# Variants of a nanobody against a Timema prokineticin domain-containing protein

A lone histidine stands in a loop of the site considered here, on a prokineticin domain-containing protein from Timema. The rest of the site combines cysteines, prolines and other small residues with short strands and a tail in which acidic and hydrophobic side chains mingle.

Target sequence: MSAMFYRCLGLVMLSTLIYAERPFYIKCQDSNECGVGRCCSIAGNRYSVPACGALQEVGGSCRPDGHRTYNMSLTYPDGATVDFTNIYYLFCACAPGLECDRVTSSCQVVDEILADNYLIQ

Starting nanobody sequence: QVQLVESGGGVVQPGRSLRLSCAASGFTIKYTRMGWYRQAPGKQRELVASISYSGDRINYADSVKGRFTISRDNSKNTMYLQMNSLKPEDTAVYYCATVIYNYGELNDYWGQGTQVTVSS

Here is the predicted structure of the unmutated complex.
Amino acid sequence: MSAMFYRCLGLVMLSTLIYAERPFYIKCQDSNECGVGRCCSIAGNRYSVPACGALQEVGGSCRPDGHRTYNMSLTYPDGATVDFTNIYYLFCACAPGLECDRVTSSCQVVDEILADNYLIQ
Amino acid sequence: QVQLVESGGGVVQPGRSLRLSCAASGFTIKYTRMGWYRQAPGKQRELVASISYSGDRINYADSVKGRFTISRDNSKNTMYLQMNSLKPEDTAVYYCATVIYNYGELNDYWGQGTQVTVSS
Repeated sequence: MSAMFYRCLGLVMLSTLIYAERPFYIKCQDSNECGVGRCCSIAGNRYSVPACGALQEVGGSCRPDGHRTYNMSLTYPDGATVDFTNIYYLFCACAPGLECDRVTSSCQVVDEILADNYLIQ
Repeated sequence: QVQLVESGGGVVQPGRSLRLSCAASGFTIKYTRMGWYRQAPGKQRELVASISYSGDRINYADSVKGRFTISRDNSKNTMYLQMNSLKPEDTAVYYCATVIYNYGELNDYWGQGTQVTVSS
């Protein structure tokens, strides 16, 4: 009788721990979980929720240091504290082959003359 | 993460054709310049053909002009080399390569190579 009661309580506690590990509104905690060509980024607003997005294409918005990642811990209004690693601020980085143009704040194709000189000529 | 894999090499008789493929993974080739290189035993590696990211600039080594055609298919993330009218002098290991720009750095990436042998 009492042993069966404790087993039922233990199962409930395990289910509660599983739900408490990550709130349902958290779409990503680390860029690696977003897959190839994607990243986990967060806006600067209070209580922002990070989401997976694609790397920026030509003309896409970027920051000059947009390849930097951050680790942080945020507490949300429901009391949940969530740890994040390898998170991008505002935008994912430019896709490979692009650079962030400082004048336009947009991803642009690298000068191919420079790339030609790098390959064995 | 970044990987290039060549395929389509083999042993063929002179005058025959082969098509090489270079499949890319871990990045999209859409914004990168790509090229084919070859190295025969005892010789230095040489450029065979290169293609710009847009496909609008293509270069060939003089020894292959008119016989080889480079192309890219960005939807398959793959580059090709069509080799027609093959000669014994074309015998080499063929490599695909790209240069990837990443926030102030240029890094080159190479495939493992595929053997092409043209013999009578």

Residues are numbered sequentially along each chain, without an antibody numbering scheme, and CDR1 to CDR3 are the nanobody's binding loops. Every structure and effect on binding is a computed estimate, plausible but unmeasured. Each mutant is made from, and compared with, the best design so far, called the incumbent.

## Valine, proline, tyrosine and arginine in place of Thr32, Arg33, Ser52 and Tyr101

According to the structural model, these four changes together increase binding, and the mutant becomes the incumbent. In CDR3, Arg101 keeps the backbone hydrogen bond to target Gly97 and adds a salt bridge to Glu112. In CDR1, Pro33 gives up salt bridges to target Glu112 and Asp116 and rests against Glu112 and Leu114, while Val32 remains at the margin. Tyr52 in CDR2 meets target Asp111 and Ile113 and bonds to the Leu114 backbone.

The nanobody also shifts, and its Leu106 and Asp108 leave target Tyr118. The acidic tail may be better served by an arginine in CDR3, but no single change can take the credit.

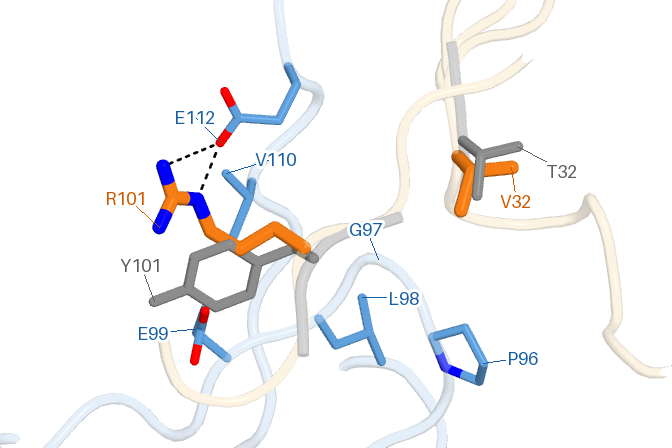
Arginine in place of Tyr101 and valine in place of Thr32 near target Gly97 and Glu112, with old side chains gray, new ones orange and target residues blue. In every panel, a dashed line is a polar contact in that particular model; some don't hold up in repeat predictions, and the text doesn't count them.

## Isoleucine in place of Gly104

Introduce isoleucine in place of Gly104, and the result is a steep decline in predicted binding. The incumbent's CDR3 glycine hydrogen-bonds through its backbone to target Glu99, whereas the mutant cannot be placed reliably on the target. A branched side chain may crowd this spot or forbid a backbone shape that glycine allows, and the glycine stays.

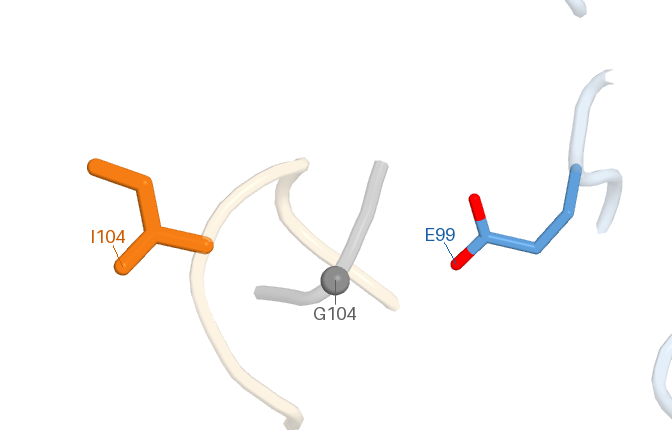
Isoleucine in place of Gly104, overlaid on the incumbent's pose beside target Glu99.

## Glutamate in place of Val32 and aspartate in place of Tyr52

Grafting these two acidic residues onto the incumbent greatly loosens its predicted grip, and neither is kept. Val32 lies just within reach of target Pro96 and Gly97, and Tyr52 lies against target Asp111 and Ile113. The mutant has no dependable bound arrangement. Repulsion from an already acidic surface is a reasonable inference, though the two changes cannot be separated.

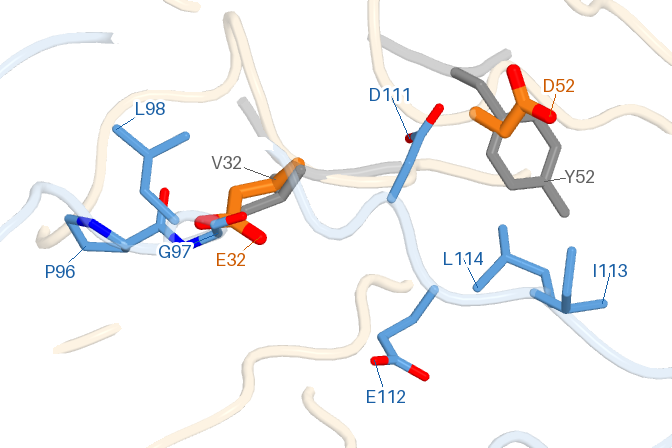
Aspartate in place of Tyr52 and glutamate in place of Val32, overlaid on the incumbent's pose near target Pro96, Asp111 and Ile113.

## Aspartate in place of Asn102

Were the binder to take on aspartate in place of Asn102, the expected result would be a large loss of binding, so the incumbent stands. The CDR3 asparagine hydrogen-bonds to the target backbone at Cys94 and Leu98; with aspartate, no trustworthy complex emerges. Although similar in shape, the new side chain cannot donate a hydrogen bond and brings negative charge near target Glu99, either of which could be responsible.

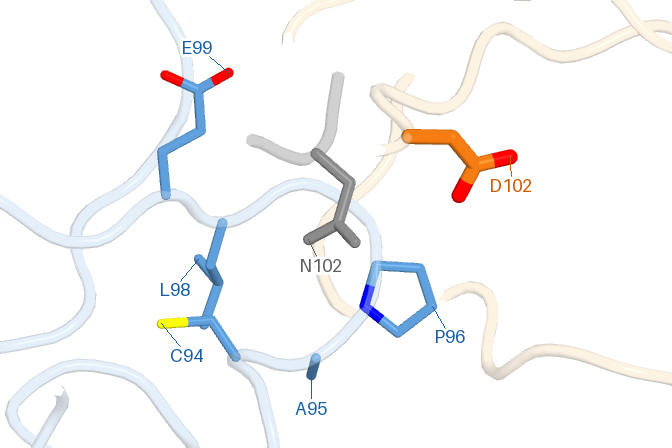
Aspartate in place of Asn102, with target Cys94, Leu98 and Glu99.

## Tyrosine in place of Phe27, valine in place of Thr98, and serines in place of Arg101 and Tyr103

Predicted affinity following these four changes turns out far lower, and the mutant, whose placement is uncertain, is set aside. The binder's Phe27 and Thr98 only graze the target. Its Arg101, however, supplies the salt bridge to target Glu112, and its Tyr103 covers target Gly66, His67, Ala93, Cys94 and Cys100. Shortening these two CDR3 side chains is a likely cause, although this mutant does not isolate it.

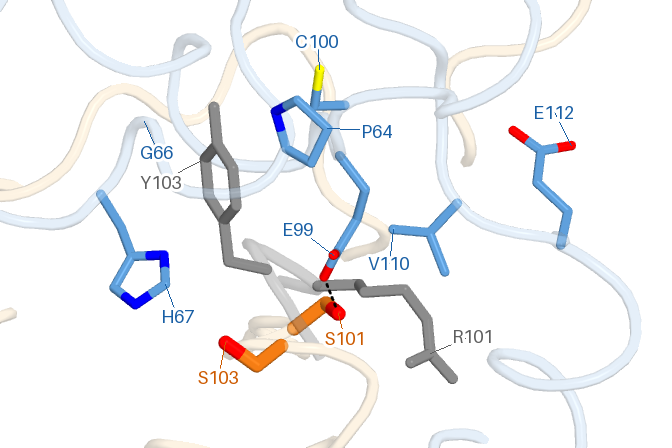
Serines in place of Tyr103 and Arg101, with target His67, Cys100 and Glu112.

## Tryptophan in place of Asn102

In the structural model, tryptophan in place of Asn102 increases binding, and it is carried forward. The hydrogen bond to the target's Cys94 backbone survives, the one to Leu98 goes, and the indole settles against target His67 and Ala93. The broad ring appears to gain more from packing than it surrenders in polar contact.

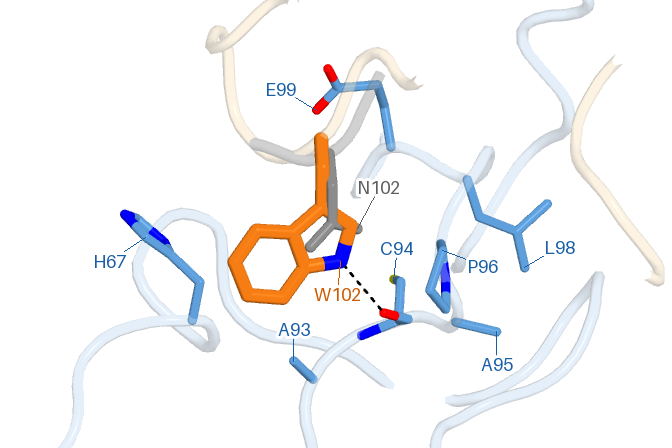
Tryptophan in place of Asn102, with target His67, Ala93 and Cys94.

## Serine in place of Tyr52 and arginine in place of Leu106

Introduce this serine and arginine together, and computed binding improves, giving a new incumbent. Position 52, back to its starting residue, loses its hold on target Ile113 and Leu114 and only brushes Asp111. Arg106 in CDR3 scarcely reaches target Glu112, where leucine packs against both Glu112 and Ile120. The binder's Tyr53 trades a hydrogen bond to target Asp111 for packing. These contacts, mostly losses, do not explain the improvement.

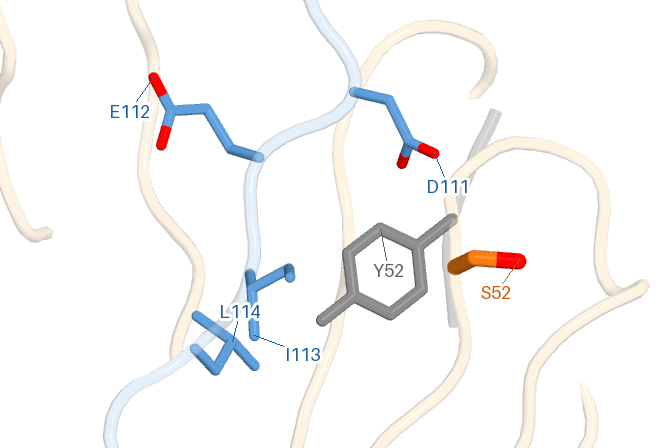
Serine in place of Tyr52, with target Asp111, Ile113 and Leu114.

## Tyrosine in place of Trp102

Putting tyrosine in place of Trp102 loosens the incumbent's modelled grip, so tryptophan remains. Tyrosine makes only glancing contact with target His67 and loses both the packing on Ala93 and the bond to the Cys94 backbone. Aromatic character alone seems insufficient; the size and shape of the indole probably matter.

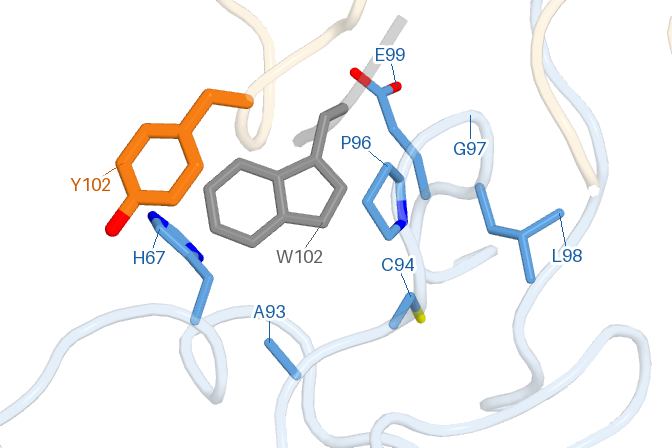
Tyrosine in place of Trp102, with target His67, Ala93 and Cys94.

## Lysine in place of Tyr31 and asparagine in place of Trp102

Were the binder to adopt both changes, predicted binding would fall sharply, and the pair is dropped. No convincing complex is found. In the incumbent, Tyr31 of CDR1 hydrogen-bonds to target Glu57 and the Val58 backbone while lying across Ala95, Gly97, Leu98 and Val109. Earlier designs dock with Asn102, so suspicion falls on the loss of Tyr31, though removing the indole presumably adds to the cost.

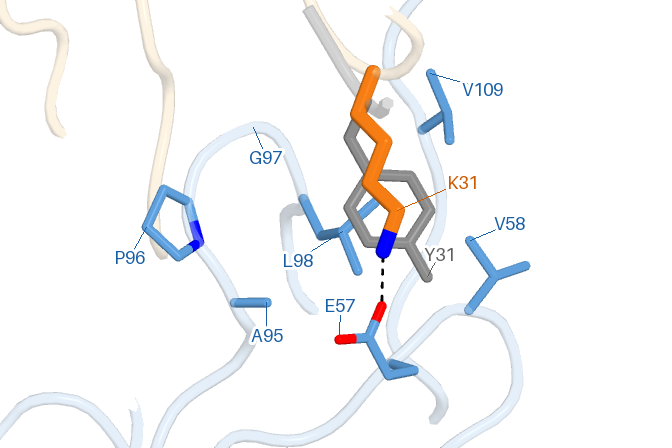
Lysine in place of Tyr31, with target Glu57, Val58, Ala95 and Leu98.

## Tyrosine in place of Ala97

Computed affinity with tyrosine in place of Ala97 turns out essentially unchanged, and alanine is retained. At the base of CDR3, alanine hardly reaches target Leu114, whereas tyrosine packs against Leu114 and Tyr118 and hydrogen-bonds to the latter. The binder's Val99 loses its own contact with Leu114, which may offset the gain.

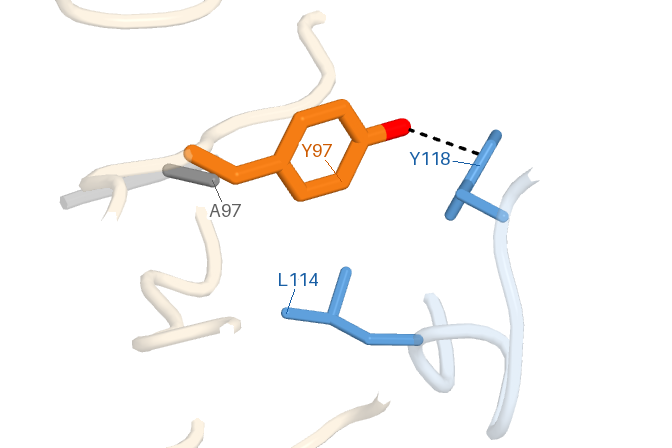
Tyrosine in place of Ala97, with target Leu114 and Tyr118.

## Glutamine in place of Tyr103 and asparagine in place of Gly104

According to the model, these neighbouring changes decrease binding, and the incumbent holds. Tyr103 spans target Pro64, Gly66, His67, Ala93, Cys94 and Cys100; glutamine keeps only His67 and finds a hydrogen bond to target Tyr88. Asn104 bonds to target His67, where glycine bonds to Glu99. The binder's Trp102 also loses its packing, and a new salt bridge from its Arg101 to target Glu99 apparently cannot compensate.

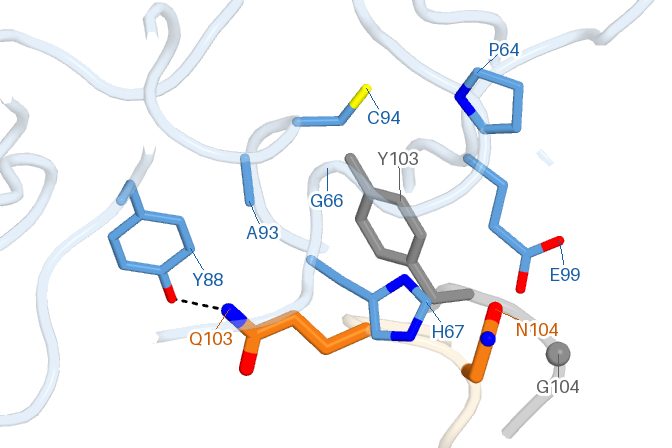
Glutamine in place of Tyr103 and asparagine in place of Gly104, with target His67, Tyr88 and Glu99.

## Isoleucine in place of Tyr103

Introduce isoleucine in place of Tyr103 on its own, and predicted binding declines, so the tyrosine is kept. Isoleucine packs only against target Ala93, without the hydrogen bonds to Cys94 and Glu99. On either side, the binder's Trp102 loses its packing and Gly104 its backbone bond. This suggests that tyrosine helps seat the whole CDR3 tip in a way that hydrophobicity alone cannot.

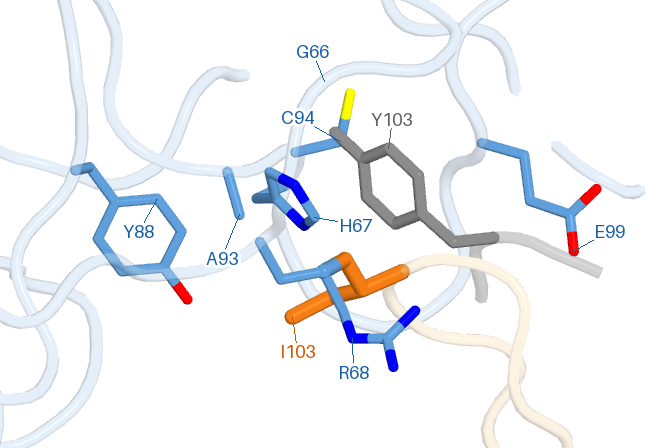
Isoleucine in place of Tyr103, with target His67, Ala93, Cys94 and Glu99.

## Asparagine in place of Asp108

Giving the incumbent asparagine in place of Asp108 improves its predicted grip, and this mutant takes over. The aspartate, late in CDR3, has no lasting contact with the target, while asparagine rests against target Leu119. A neutral amide is plausibly easier to accommodate than a carboxylate beside a hydrophobic residue in an acidic tail.

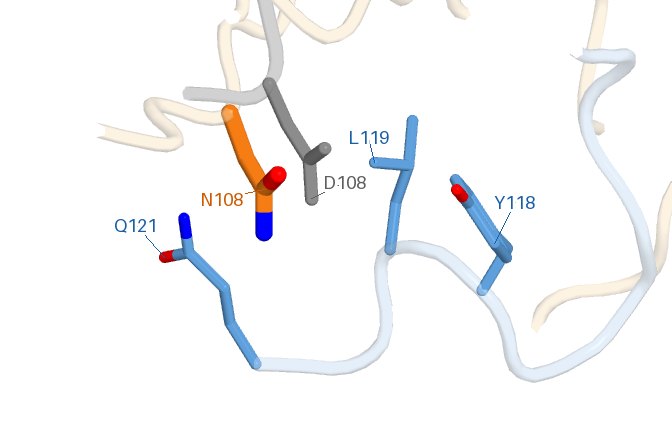
Asparagine in place of Asp108, with target Tyr118, Leu119 and Gln121.

## Tyrosine, valine, phenylalanine and arginine in place of Thr28, Ile51, Tyr103 and Asn108

Were the binder to accept all four changes, the modelled result would be a loss of binding, and none goes forward. Phe103 retains target His67 and Ala93 but lacks tyrosine's wider packing and hydrogen bonds. Arg108 gains bonds to the target backbone at Tyr118, Leu119 and Gln121, while binder positions 28 and 51 contribute little contact before or after. The missing hydroxyl at position 103 may matter, but the nanobody also shifts, leaving the cause unresolved.

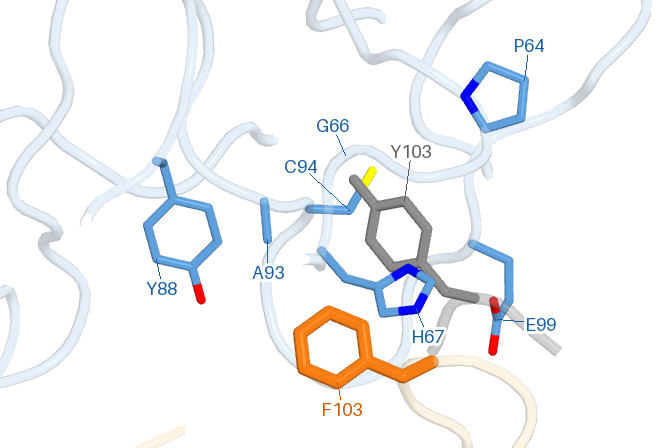
Phenylalanine in place of Tyr103, with target Pro64, His67, Ala93 and Cys94.

## Glutamine in place of Ile100

Expected affinity with glutamine in place of Ile100 turns out much the same, leaving the incumbent as it is. Either CDR3 side chain lies against target Pro96, so this contact seems to tolerate polarity. The binder's Arg101 and Trp102 gain some packing, while its Tyr31 loses the bond to target Val58.

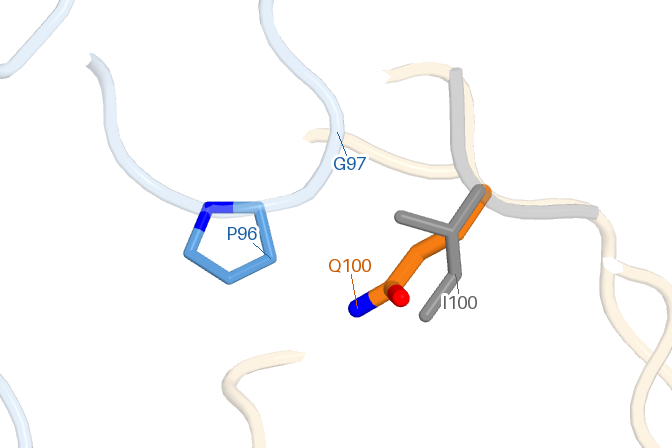
Glutamine in place of Ile100, with target Pro96 and Gly97.

## Proline in place of Gly26 and aspartate in place of Asn59

By the model's account, this pair leaves binding about where it was, and it is not adopted. Pro26 in CDR1 turns a faint touch on target Val36 into packing, whereas Asp59 in CDR2 largely gives up asparagine's contact with target Ile113. The effects may cancel, or both may simply be small.

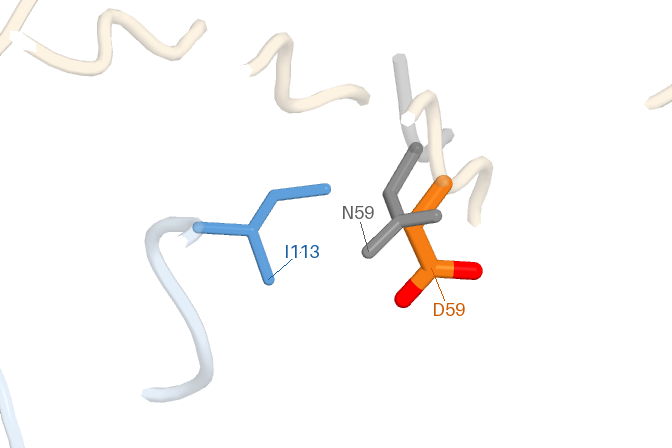
Aspartate in place of Asn59, with target Ile113.

## Lysine in place of Arg57

Introduce lysine in place of Arg57, and predicted binding shows no real shift, so arginine stays in CDR2. Lysine preserves the salt bridge to target Asp111 but loses the bond to that residue's backbone and the packing on Ile113. The shared positive charge may be what counts here.

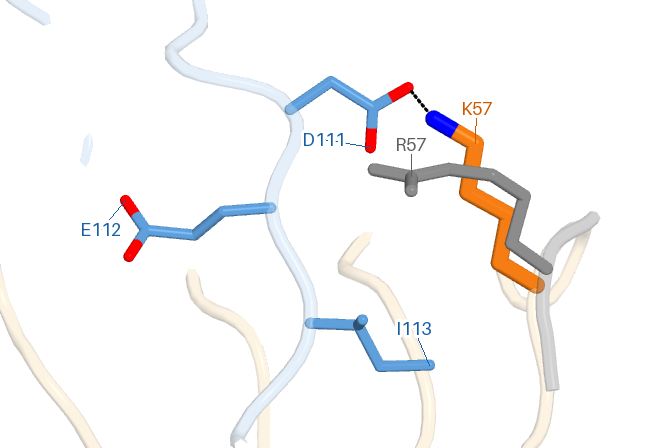
Lysine in place of Arg57, with target Asp111, Glu112 and Ile113.

## Tyrosine in place of Val32

Setting tyrosine in place of Val32 severely loosens the computed grip, and valine is retained. The ring packs against target Pro96 and Gly97, which valine only skims, and adds a hydrogen bond to the Pro96 backbone. Yet the binder's Tyr31 loses its bond to target Val58 and its packing on Ala95, and binder Arg57 loses its bond to the target's Asp111 backbone. The added bulk may unsettle better contacts, although these losses only partly explain so large a fall.

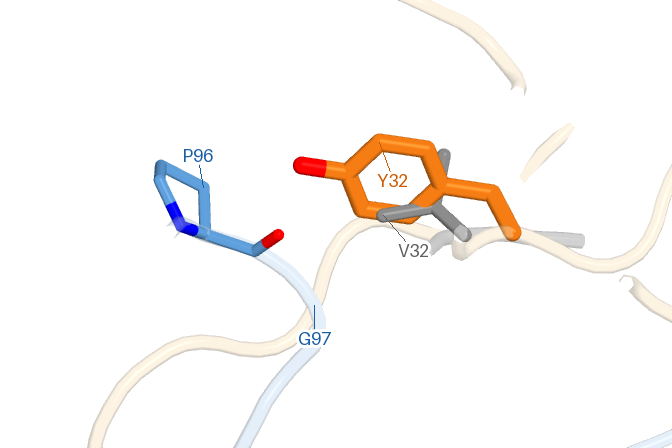
Tyrosine in place of Val32, with target Pro96 and Gly97.

## The resulting design and the preferences of the site

The best design overall is the mutant that introduces Asn108. It differs from the start by Val32, Pro33, Arg101, Trp102, Arg106 and Asn108, and is predicted to bind far better, through a confidently modelled interface.

Final sequence: QVQLVESGGGVVQPGRSLRLSCAASGFTIKYVPMGWYRQAPGKQRELVASISYSGDRINYADSVKGRFTISRDNSKNTMYLQMNSLKPEDTAVYYCATVIRWYGERNNYWGQGTQVTVSS

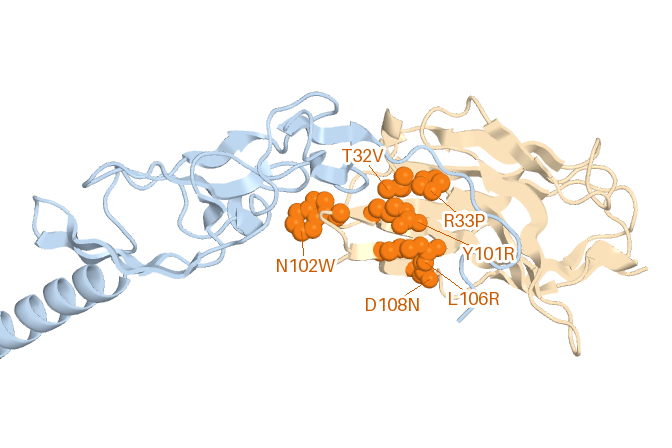
The whole final complex, with the target pale blue, the binder pale orange and side chains that differ from the start as orange spheres.

The predictions favor a binder centred on the CDR3 tip. Arginine at 101 pairs with target Glu112, tryptophan at 102 and tyrosine at 103 cover target His67 and Ala93 while bonding to the Cys94 backbone, and glycine at 104 offers its backbone to target Glu99. In CDR1, they favor tyrosine at 31 against target Glu57 and Val58, followed by a compact, uncharged residue at 32. Along the target's tail, a positive side chain at binder position 57 suits Asp111, and a neutral amide at 108 suits Leu119.

The same predictions argue against acidic residues at binder positions 102 and 108 or at 32 and 52 together, against bulk at 32 or 104, and against smaller substitutes for Trp102 or Tyr103. Added contacts appear to bring little when they come at the expense of those a neighbouring residue already makes.